# Antibody Fv variants against bacterial thioredoxin

Target, bacterial thioredoxin: MTNEGEKEFPKSFNRLIKESDKPVLVDFFATWCKPCNAVSPTIKKLAKEYKGRILTIKIDIDVKRHVQSRYHVISVPTIMLFWKGEELLRISGAQSYEHYKEQIELHLPKE

Starting Fv, numbered sequentially along each chain: VH: DVQLQESGPGLVKPSQSLSLTCTVTGYSTTGRYFENWIRQFPGNELEWMGYISEEGNPYYNPSLKSRISITRDTSKNQFFLQLNPVTTEDTATYYCARLEVKESVLQYWGQGTLVTVSA VL: DIKMTQSPSLMSASPGEKVTMTCSASSSSNNMYWYQQKPRSSPKPWIYLVSNLLSGVPARFSGSGSGTSYSLTISSMEAEDAATYYCQQRQGTLLTFGAGTKLEIK

Predicted complex (target, then binder):
């Protein structure tokens, strides 16, 4: 809804993670990041496996600079899990599918 | 090239506040970064104290959380350390350093400034 | 408890000798870094992400390791390599340094 007489509230990452009815898995990446490219198939596999239980998104740290700064993304790839606006999990670096899945299962909320 | 330089008092009394300034100069077109404070104790041990993001979001070493504040003034290309209160155990050489996200490494360091905490 | 153990704390090597120093981390991570520090100087980044040399670092240096055990190796010691070497691990946003290995030339 865009209106010249009213200020439009931009859709933001903060609102997404607070308002989502599912936990949000975020893949922080950059286009120059070779390990990000190497792990992308693994993240896609996880996204497919958790379809309906987890919302999976990707954030380019060079585009979403406010998000990168606010959530202290100091390296890429960084994989984070959010629920109700809170960070439940942070994994730095490219990891195996088994490692990501184990950590997600440990921190996924039970409902 | 980016250059960092620490400034502030070299002598502070116990129970008072330690305040340091890092001035950032030079030309850079690099990507995202975080501005850090690190100290080195007389026995050579290095301790990462905390950082501040480009937009002013700090994160602190839990060991210092109740005593540390890191802030910045982008209009002056400066960022600041405050440690309060201090004891003689806070005597160290204090460095400011820039972590560049691309390699995730503390790429640029200042020359360091010795701060002695003594009665 | 997030502690790193760096060993030995002090070592000496003659020119031409192979040098290896180690760093043990409290948890497995590929976020291991090394810094070189000479007297009266600030640390310099030396190796990033386990095995990648920073620009200007001589090829005789290498880094290796996985899990909780990491090493810095100099294939052939030179006098200019005398320095203190610190490993550094990153866990999330937390940076932790090892106690350092002082390397002296014989």
């Amino acid at each position: 809804m865009t209106n010249e007489g009213e200020k439009e509230f931009p859709k933001s990452f903060n609102r997404l993670i607070k308002e989502s009815d599912k936990p949000v898995l975020v893949d922080f990446f950059a286009t120059w990041c070779k390990p990000c490219n190497a792990v992308s198939p693994t993240i896609k596999k996880l996204a497919k496996e958790y379809k309906g239980r987890i919302l999976t998104i990707k954030i380019d740290i060079d585009v979403k600079r406010h998000v990168q700064s606010r959530y202290h993304v100091i390296s890429v790839p960084t994989i984070m899990l959010f629920w109700k606006g809170e960070e439940l999990l942070r994994i730095s670096g490219a990891q195996s599918y088994e490692h990501y899945k184990e950590q997600i299962e440990l921190h996924l909320p039970k409902e | 090239d980016v250059q960092l330089q620490e400034s502030g008092p070299g002598l502070v009394k116990p129970s008072q506040s330690l305040s340091l300034t890092c001035t950032v100069t030079g030309y850079s077109t690099t990507g995202r970064y975080f501005e850090n404070w690190i100290r080195q104790f007389p026995g050579n041990e290095l301790e990462w104290m905390g950082y501040i993001s480009e937009e002013g979001n700090p994160y602190y070493n839990p060991s210092l959380k109740s005593r540390i504040s890191i802030t910045r003034d982008t209009s002056k290309n400066q960022f600041f350390l405050q440690l309060n209160p201090v004891t003689t155990e806070d005597t160290a050489t204090y460095y400011c350093a820039r972590l560049e996200v691309k390699e995730s490494v503390l790429q640029y360091w200042g020359q360091g400034t010795l701060v002695t905490v003594s009665a | 408890d997030i502690k790193m153990t760096q060993s030995p704390s002090l070592m000496s090597a003659s020119p031409g000798e192979k040098v290896t120093m180690t760093c043990s981390a409290s948890s497995s991570s590929n976020n291991m870094y090394w810094y070189q520090q000479k007297p009266r100087s600030s640390p310099k980044p030396w190796i990033y992400l386990v095995s990648n040399l920073l620009s200007g670092v001589p090829a005789r240096f290498s880094g290796s390791g996985s899990g909780t055990s990491y090493s810095l190796t100099i294939s052939s010691m030179e006098a200019e390599d005398a320095a203190t070497y610190y490993c550094q691990q990153r866990q999330g946003t937390l940076l932790t340094f090892g106690a350092g290995t002082k390397l002296e030339i014989k």

All structures and effects described here are model predictions, and none has been checked by experiment.

## VH V101→L

VH V101→L in CDR-H3 came out behind the starting design in the prediction. Leucine kept valine's contacts with target I74 and S75 and also reached W32 and I61. However, VH R32 lost hydrogen bonds to target R65 and S69, so the extra bulk may have shifted the interface despite new bonds elsewhere.

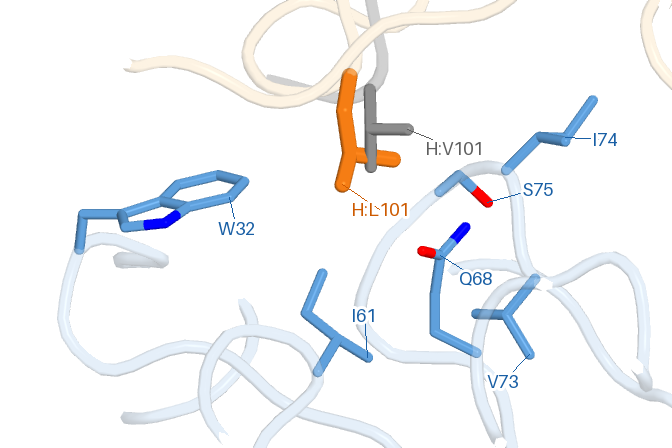
VH V101→L near target W32, I61, I74 and S75, with the old side chain gray, the new one orange and the target blue. Only one of the repeated predictions is pictured each time, with dashes for its possible hydrogen bonds; only those that persist from model to model count as bonds in the text.

## VL N31→I

With VL N31→I in CDR-L1, predicted binding was essentially unchanged. Isoleucine rested against target S92, which asparagine had only grazed, but the closer contact brought no clear benefit.

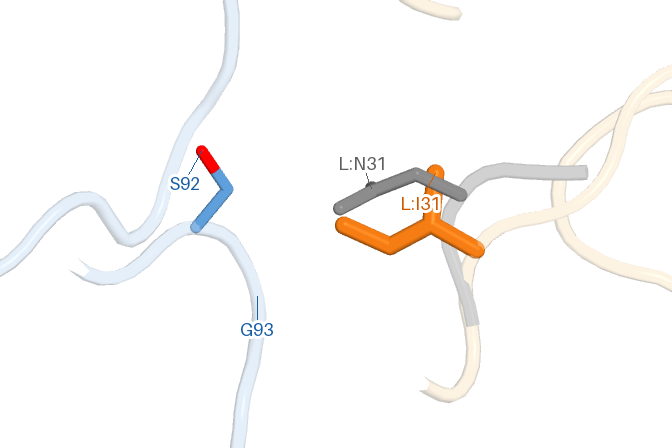
VL N31→I beside target S92 and G93.

## VH E54→Q

VH E54→Q in CDR-H2 was expected to enhance affinity and became the best design so far. Glutamate had only brushed target S69, and glutamine made no lasting contact. VH S53 and N57 gained hydrogen bonds to S69, while VH R32 lost its bond to S69 and VH E55 its bond to target H66. Removing the charge may have helped the loop settle.

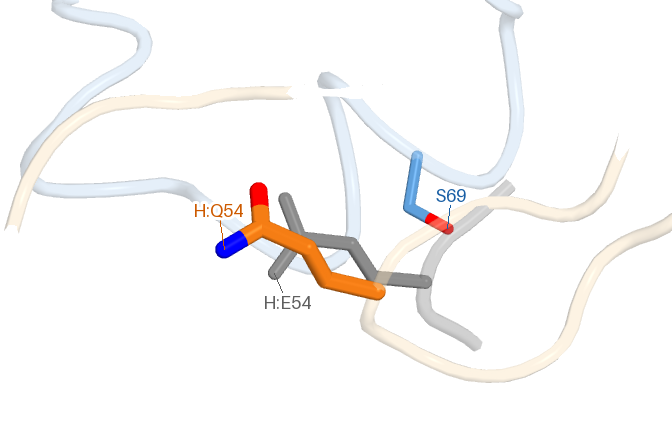
VH E54→Q near target S69.

## VH F34→L + VH K102→E

VH F34→L (CDR-H1) + VH K102→E (CDR-H3) fell far behind the best design so far in the prediction. The phenylalanine ring had covered target Q68, H72, V73 and I74, whereas leucine reached only I74. Glutamate lay against target W32, as lysine had. This variant alone could not separate the lost packing from the charge reversal.

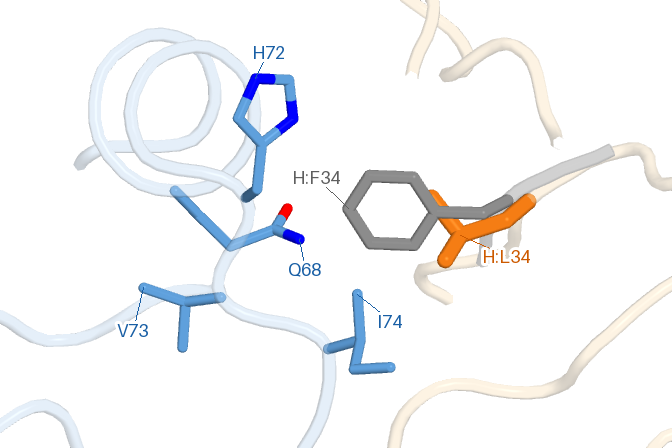
VH F34→L with target Q68, H72, V73 and I74.

## VH R32→P

Predicted binding was reduced by VH R32→P in CDR-H1. Arginine had hydrogen-bonded to target Q68 and the backbone of R65, despite lying near R65's positive charge. Proline touched both residues and I61 but cannot donate hydrogen bonds, which probably outweighed any relief from repulsion.

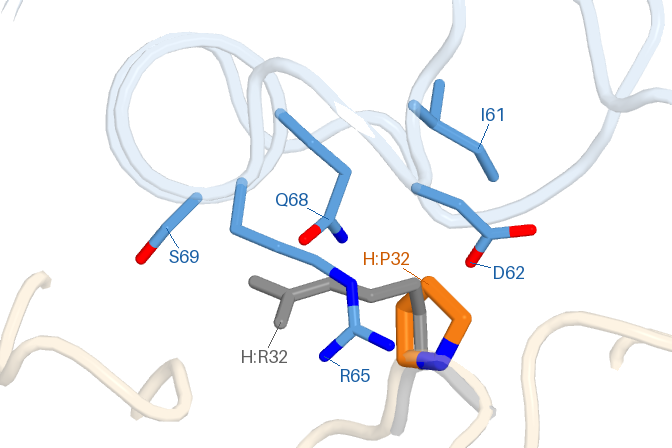
VH R32→P among target I61, R65, Q68 and S69.

## VH F34→L + VL G92→Y

VH F34→L + VL G92→Y (CDR-L3) was far inferior by the score. Leucine again touched only target I74. Tyrosine leaned on target R90, which glycine had scarcely reached, while VL R90 lost its hydrogen bond to target S92. Suspicion fell on the recurring leucine, though neither swap was isolated here.

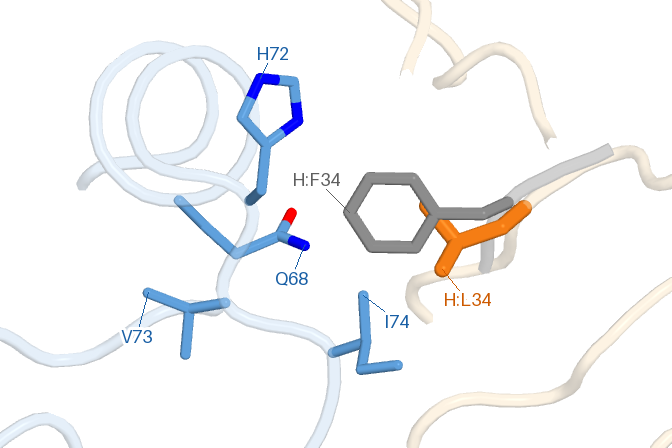
VH F34→L facing target Q68, H72, V73 and I74.

## VH L99→I

VH L99→I in CDR-H3 came out about level in the prediction. Isoleucine sat closer to target I74, and VL T93 also gained contact there. Lost hydrogen bonds, from VH S104 to the I74 backbone and from VL R90 to target S92, may have offset this packing.

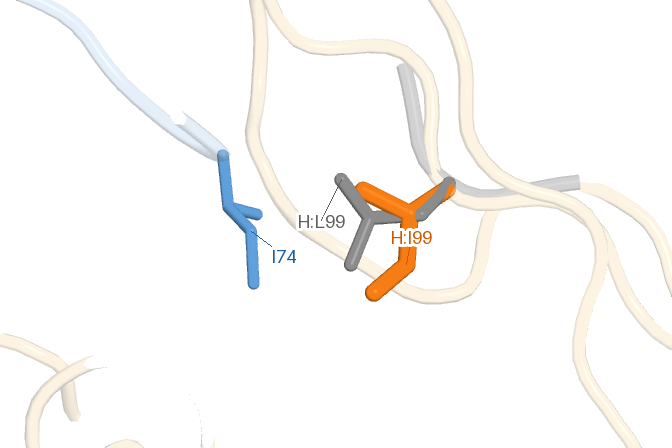
VH L99→I next to target I74.

## VH F34→I

VH F34→I left predicted binding about the same. Like leucine, isoleucine kept only target I74 from the ring's contacts. VL T93 gained a hydrogen bond to the target H72 backbone, possibly compensating, while VH S104 lost its bond to I74. Shedding the ring's wider contacts was therefore not necessarily costly.

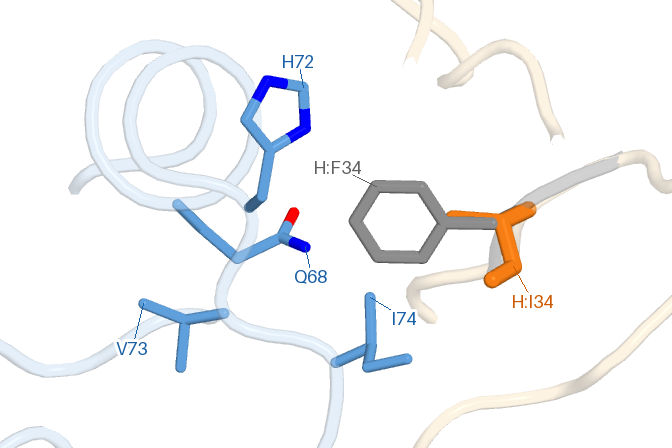
VH F34→I with target Q68, H72, V73 and I74.

## VL N30→Q

VL N30→Q in CDR-L1 was roughly neutral by the score. Asparagine had skimmed target Q95, and the longer amide found no stable partner, suggesting a peripheral position. VL R90 lost its bond to target S92 without evident cost.

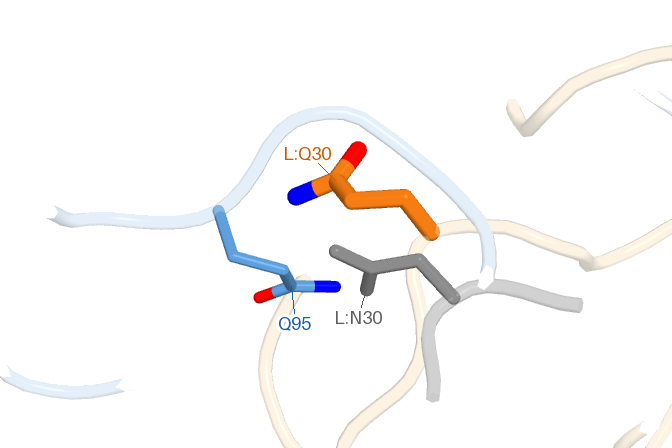
VL N30→Q near target Q95.

## VH R32→Y + VH Y51→M

VH R32→Y + VH Y51→M (CDR-H2) was expected to reduce affinity sharply. The Fv could not be placed reliably, leaving the new contacts unknown. The swaps removed both the arginine that bonded to target R65 and Q68 and the ring that lay against target H72 and I74, and either could have mattered.

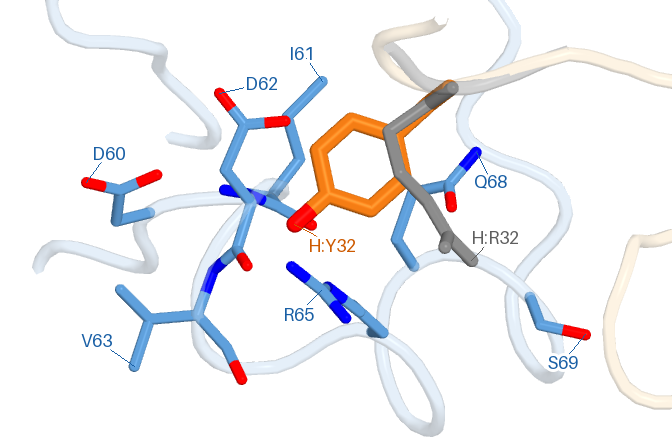
VH R32→Y, laid onto the earlier design's pose, near target I61, R65, Q68 and S69.

## VH S53→E + VH N57→E

Predicted binding dropped steeply with VH S53→E + VH N57→E in CDR-H2, and the binding orientation was uncertain. Both original residues had hydrogen-bonded to target S69. The glutamates may have crowded that small residue or repelled each other and nearby VH E55, but their separate effects were unknown.

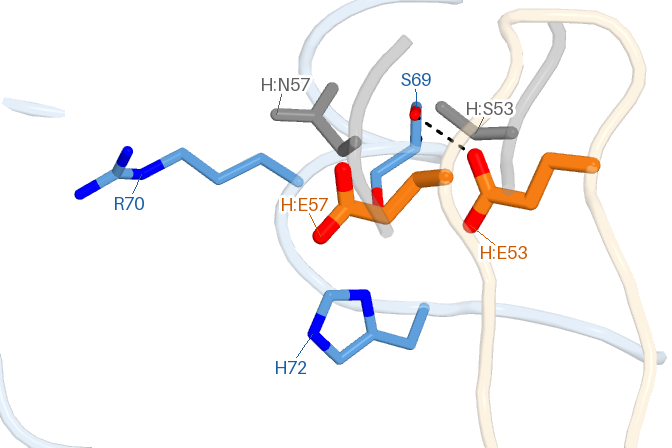
VH S53→E + VH N57→E near target S69, R70 and H72.

## VH S104→T

VH S104→T in CDR-H3 made little difference to predicted binding. Threonine kept serine's contact with target S75 but lost the hydrogen bond to the target I74 backbone, which thus appeared dispensable.

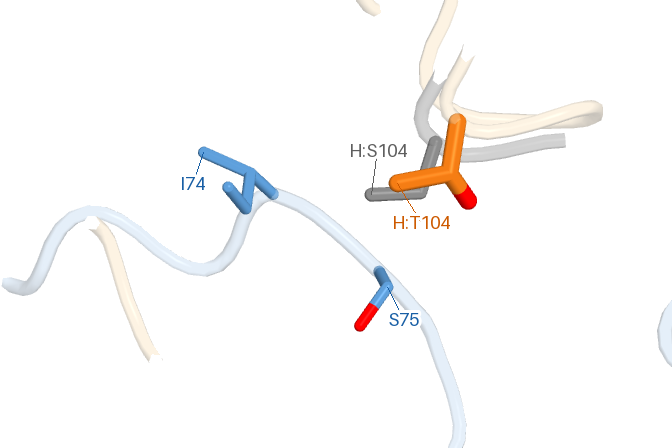
VH S104→T beside target I74 and S75.

## VH E55→D + VH Y59→I

VH E55→D + VH Y59→I in CDR-H2 was superior by the score, and both swaps joined Q54 in the best design so far. The shorter acid kept target S69 but withdrew from R65 and H66, while isoleucine took over tyrosine's contact with target H72. VH R32 regained its hydrogen bond to S69 as VH S53 and N57 lost theirs, and VH F34 left target Q68. Smaller side chains may have fitted better, but neither swap could be credited alone.

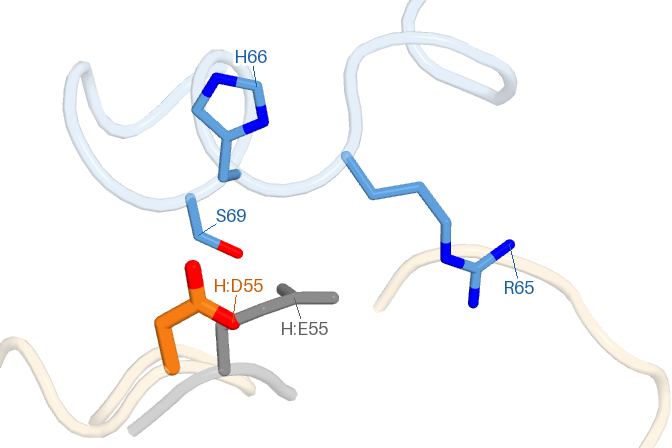
VH E55→D with target R65, H66 and S69.

## VH F34→L

By itself, VH F34→L greatly reduced predicted binding. Leucine kept target I74 and lost H72 and V73. This swap could therefore have accounted for both earlier setbacks that included it. Because isoleucine had been tolerated with similar losses, side-chain shape may have mattered, though the contacts did not explain the difference.

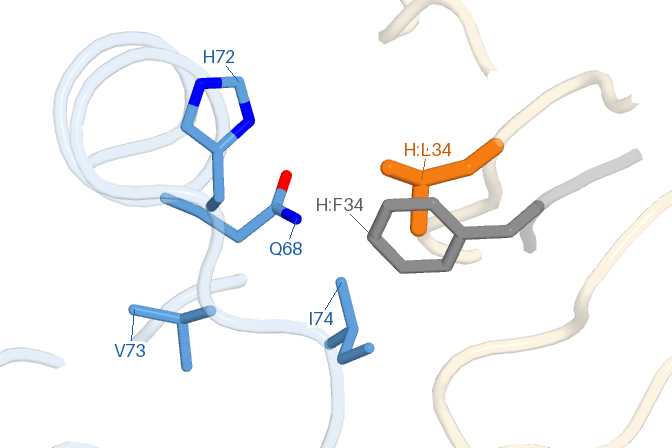
VH F34→L alongside target Q68, H72, V73 and I74.

## VL T93→R

VL T93→R in CDR-L3 came out behind in the prediction. Threonine had nestled against target I74. Arginine instead reached target H72 and R90 and formed a salt bridge with E87. Repulsion from target R90 and the lost I74 contact plausibly outweighed that bridge.

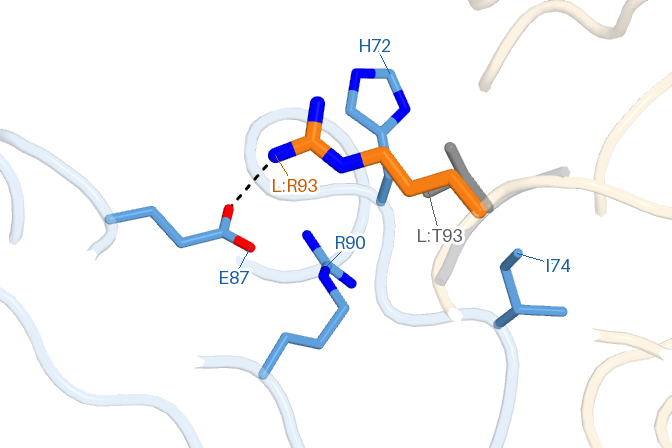
VL T93→R among target H72, I74, E87 and R90.

## VL N31→L

Predicted binding improved with VL N31→L, and the swap was kept. Leucine settled against target S92, which asparagine had hardly reached, although VH S104 and VL R90 lost their hydrogen bonds to target I74 and S92, respectively. Isoleucine had made the same contact without benefit in the starting design, so leucine's shape or the intervening VH swaps may have made the difference.

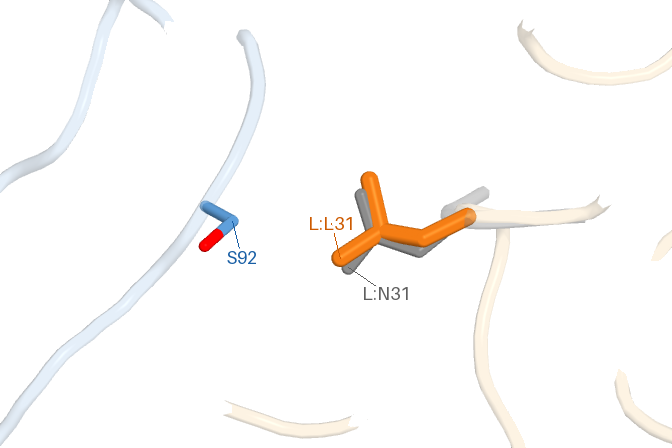
VL N31→L beside target S92.

## VH E54→Q + VH E55→D + VH Y59→I + VL N31→L

The best design overall carried these four swaps. It came out far ahead of the start in the prediction, with a confidently modelled interface.

Final sequence: VH: DVQLQESGPGLVKPSQSLSLTCTVTGYSTTGRYFENWIRQFPGNELEWMGYISQDGNPIYNPSLKSRISITRDTSKNQFFLQLNPVTTEDTATYYCARLEVKESVLQYWGQGTLVTVSA VL: DIKMTQSPSLMSASPGEKVTMTCSASSSSNLMYWYQQKPRSSPKPWIYLVSNLLSGVPARFSGSGSGTSYSLTISSMEAEDAATYYCQQRQGTLLTFGAGTKLEIK

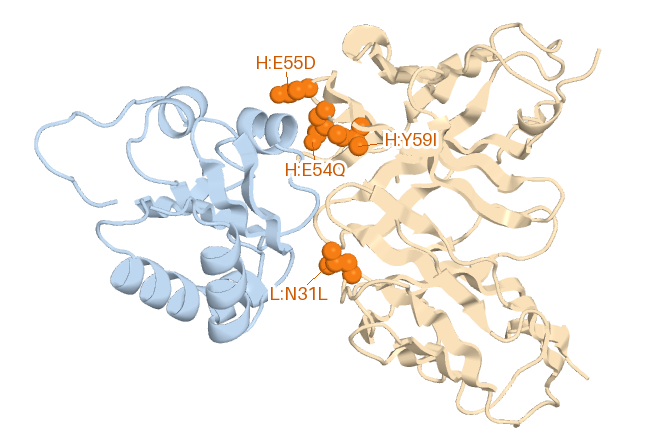
The final complex, with thioredoxin pale blue, the Fv pale orange and side chains that differ from the start as orange spheres.

The predictions favored mostly nonpolar cover over the target's H72–S75 loop, especially I74, supplied by VH F34, Y51, I59, L99 and V101 and VL T93. VH 34 suited phenylalanine or isoleucine, and compact residues did better at VH 101 and VL 93. VL R90 added a hydrogen bond to target S75.

At the target's R65–S69 helix, the models favored hydrogen-bonding side chains: arginine at VH 32 and small polar CDR-H2 residues such as S53 and D55, with neutral glutamine at VH 54. At the edges, VL L31 suited target S92, and VH K102 lay against target W32.

The predictions argued against leucine at VH 34 or 101, proline at VH 32, arginine at VL 93, paired glutamates at VH 53 and 57, and combining VH R32→Y with VH Y51→M.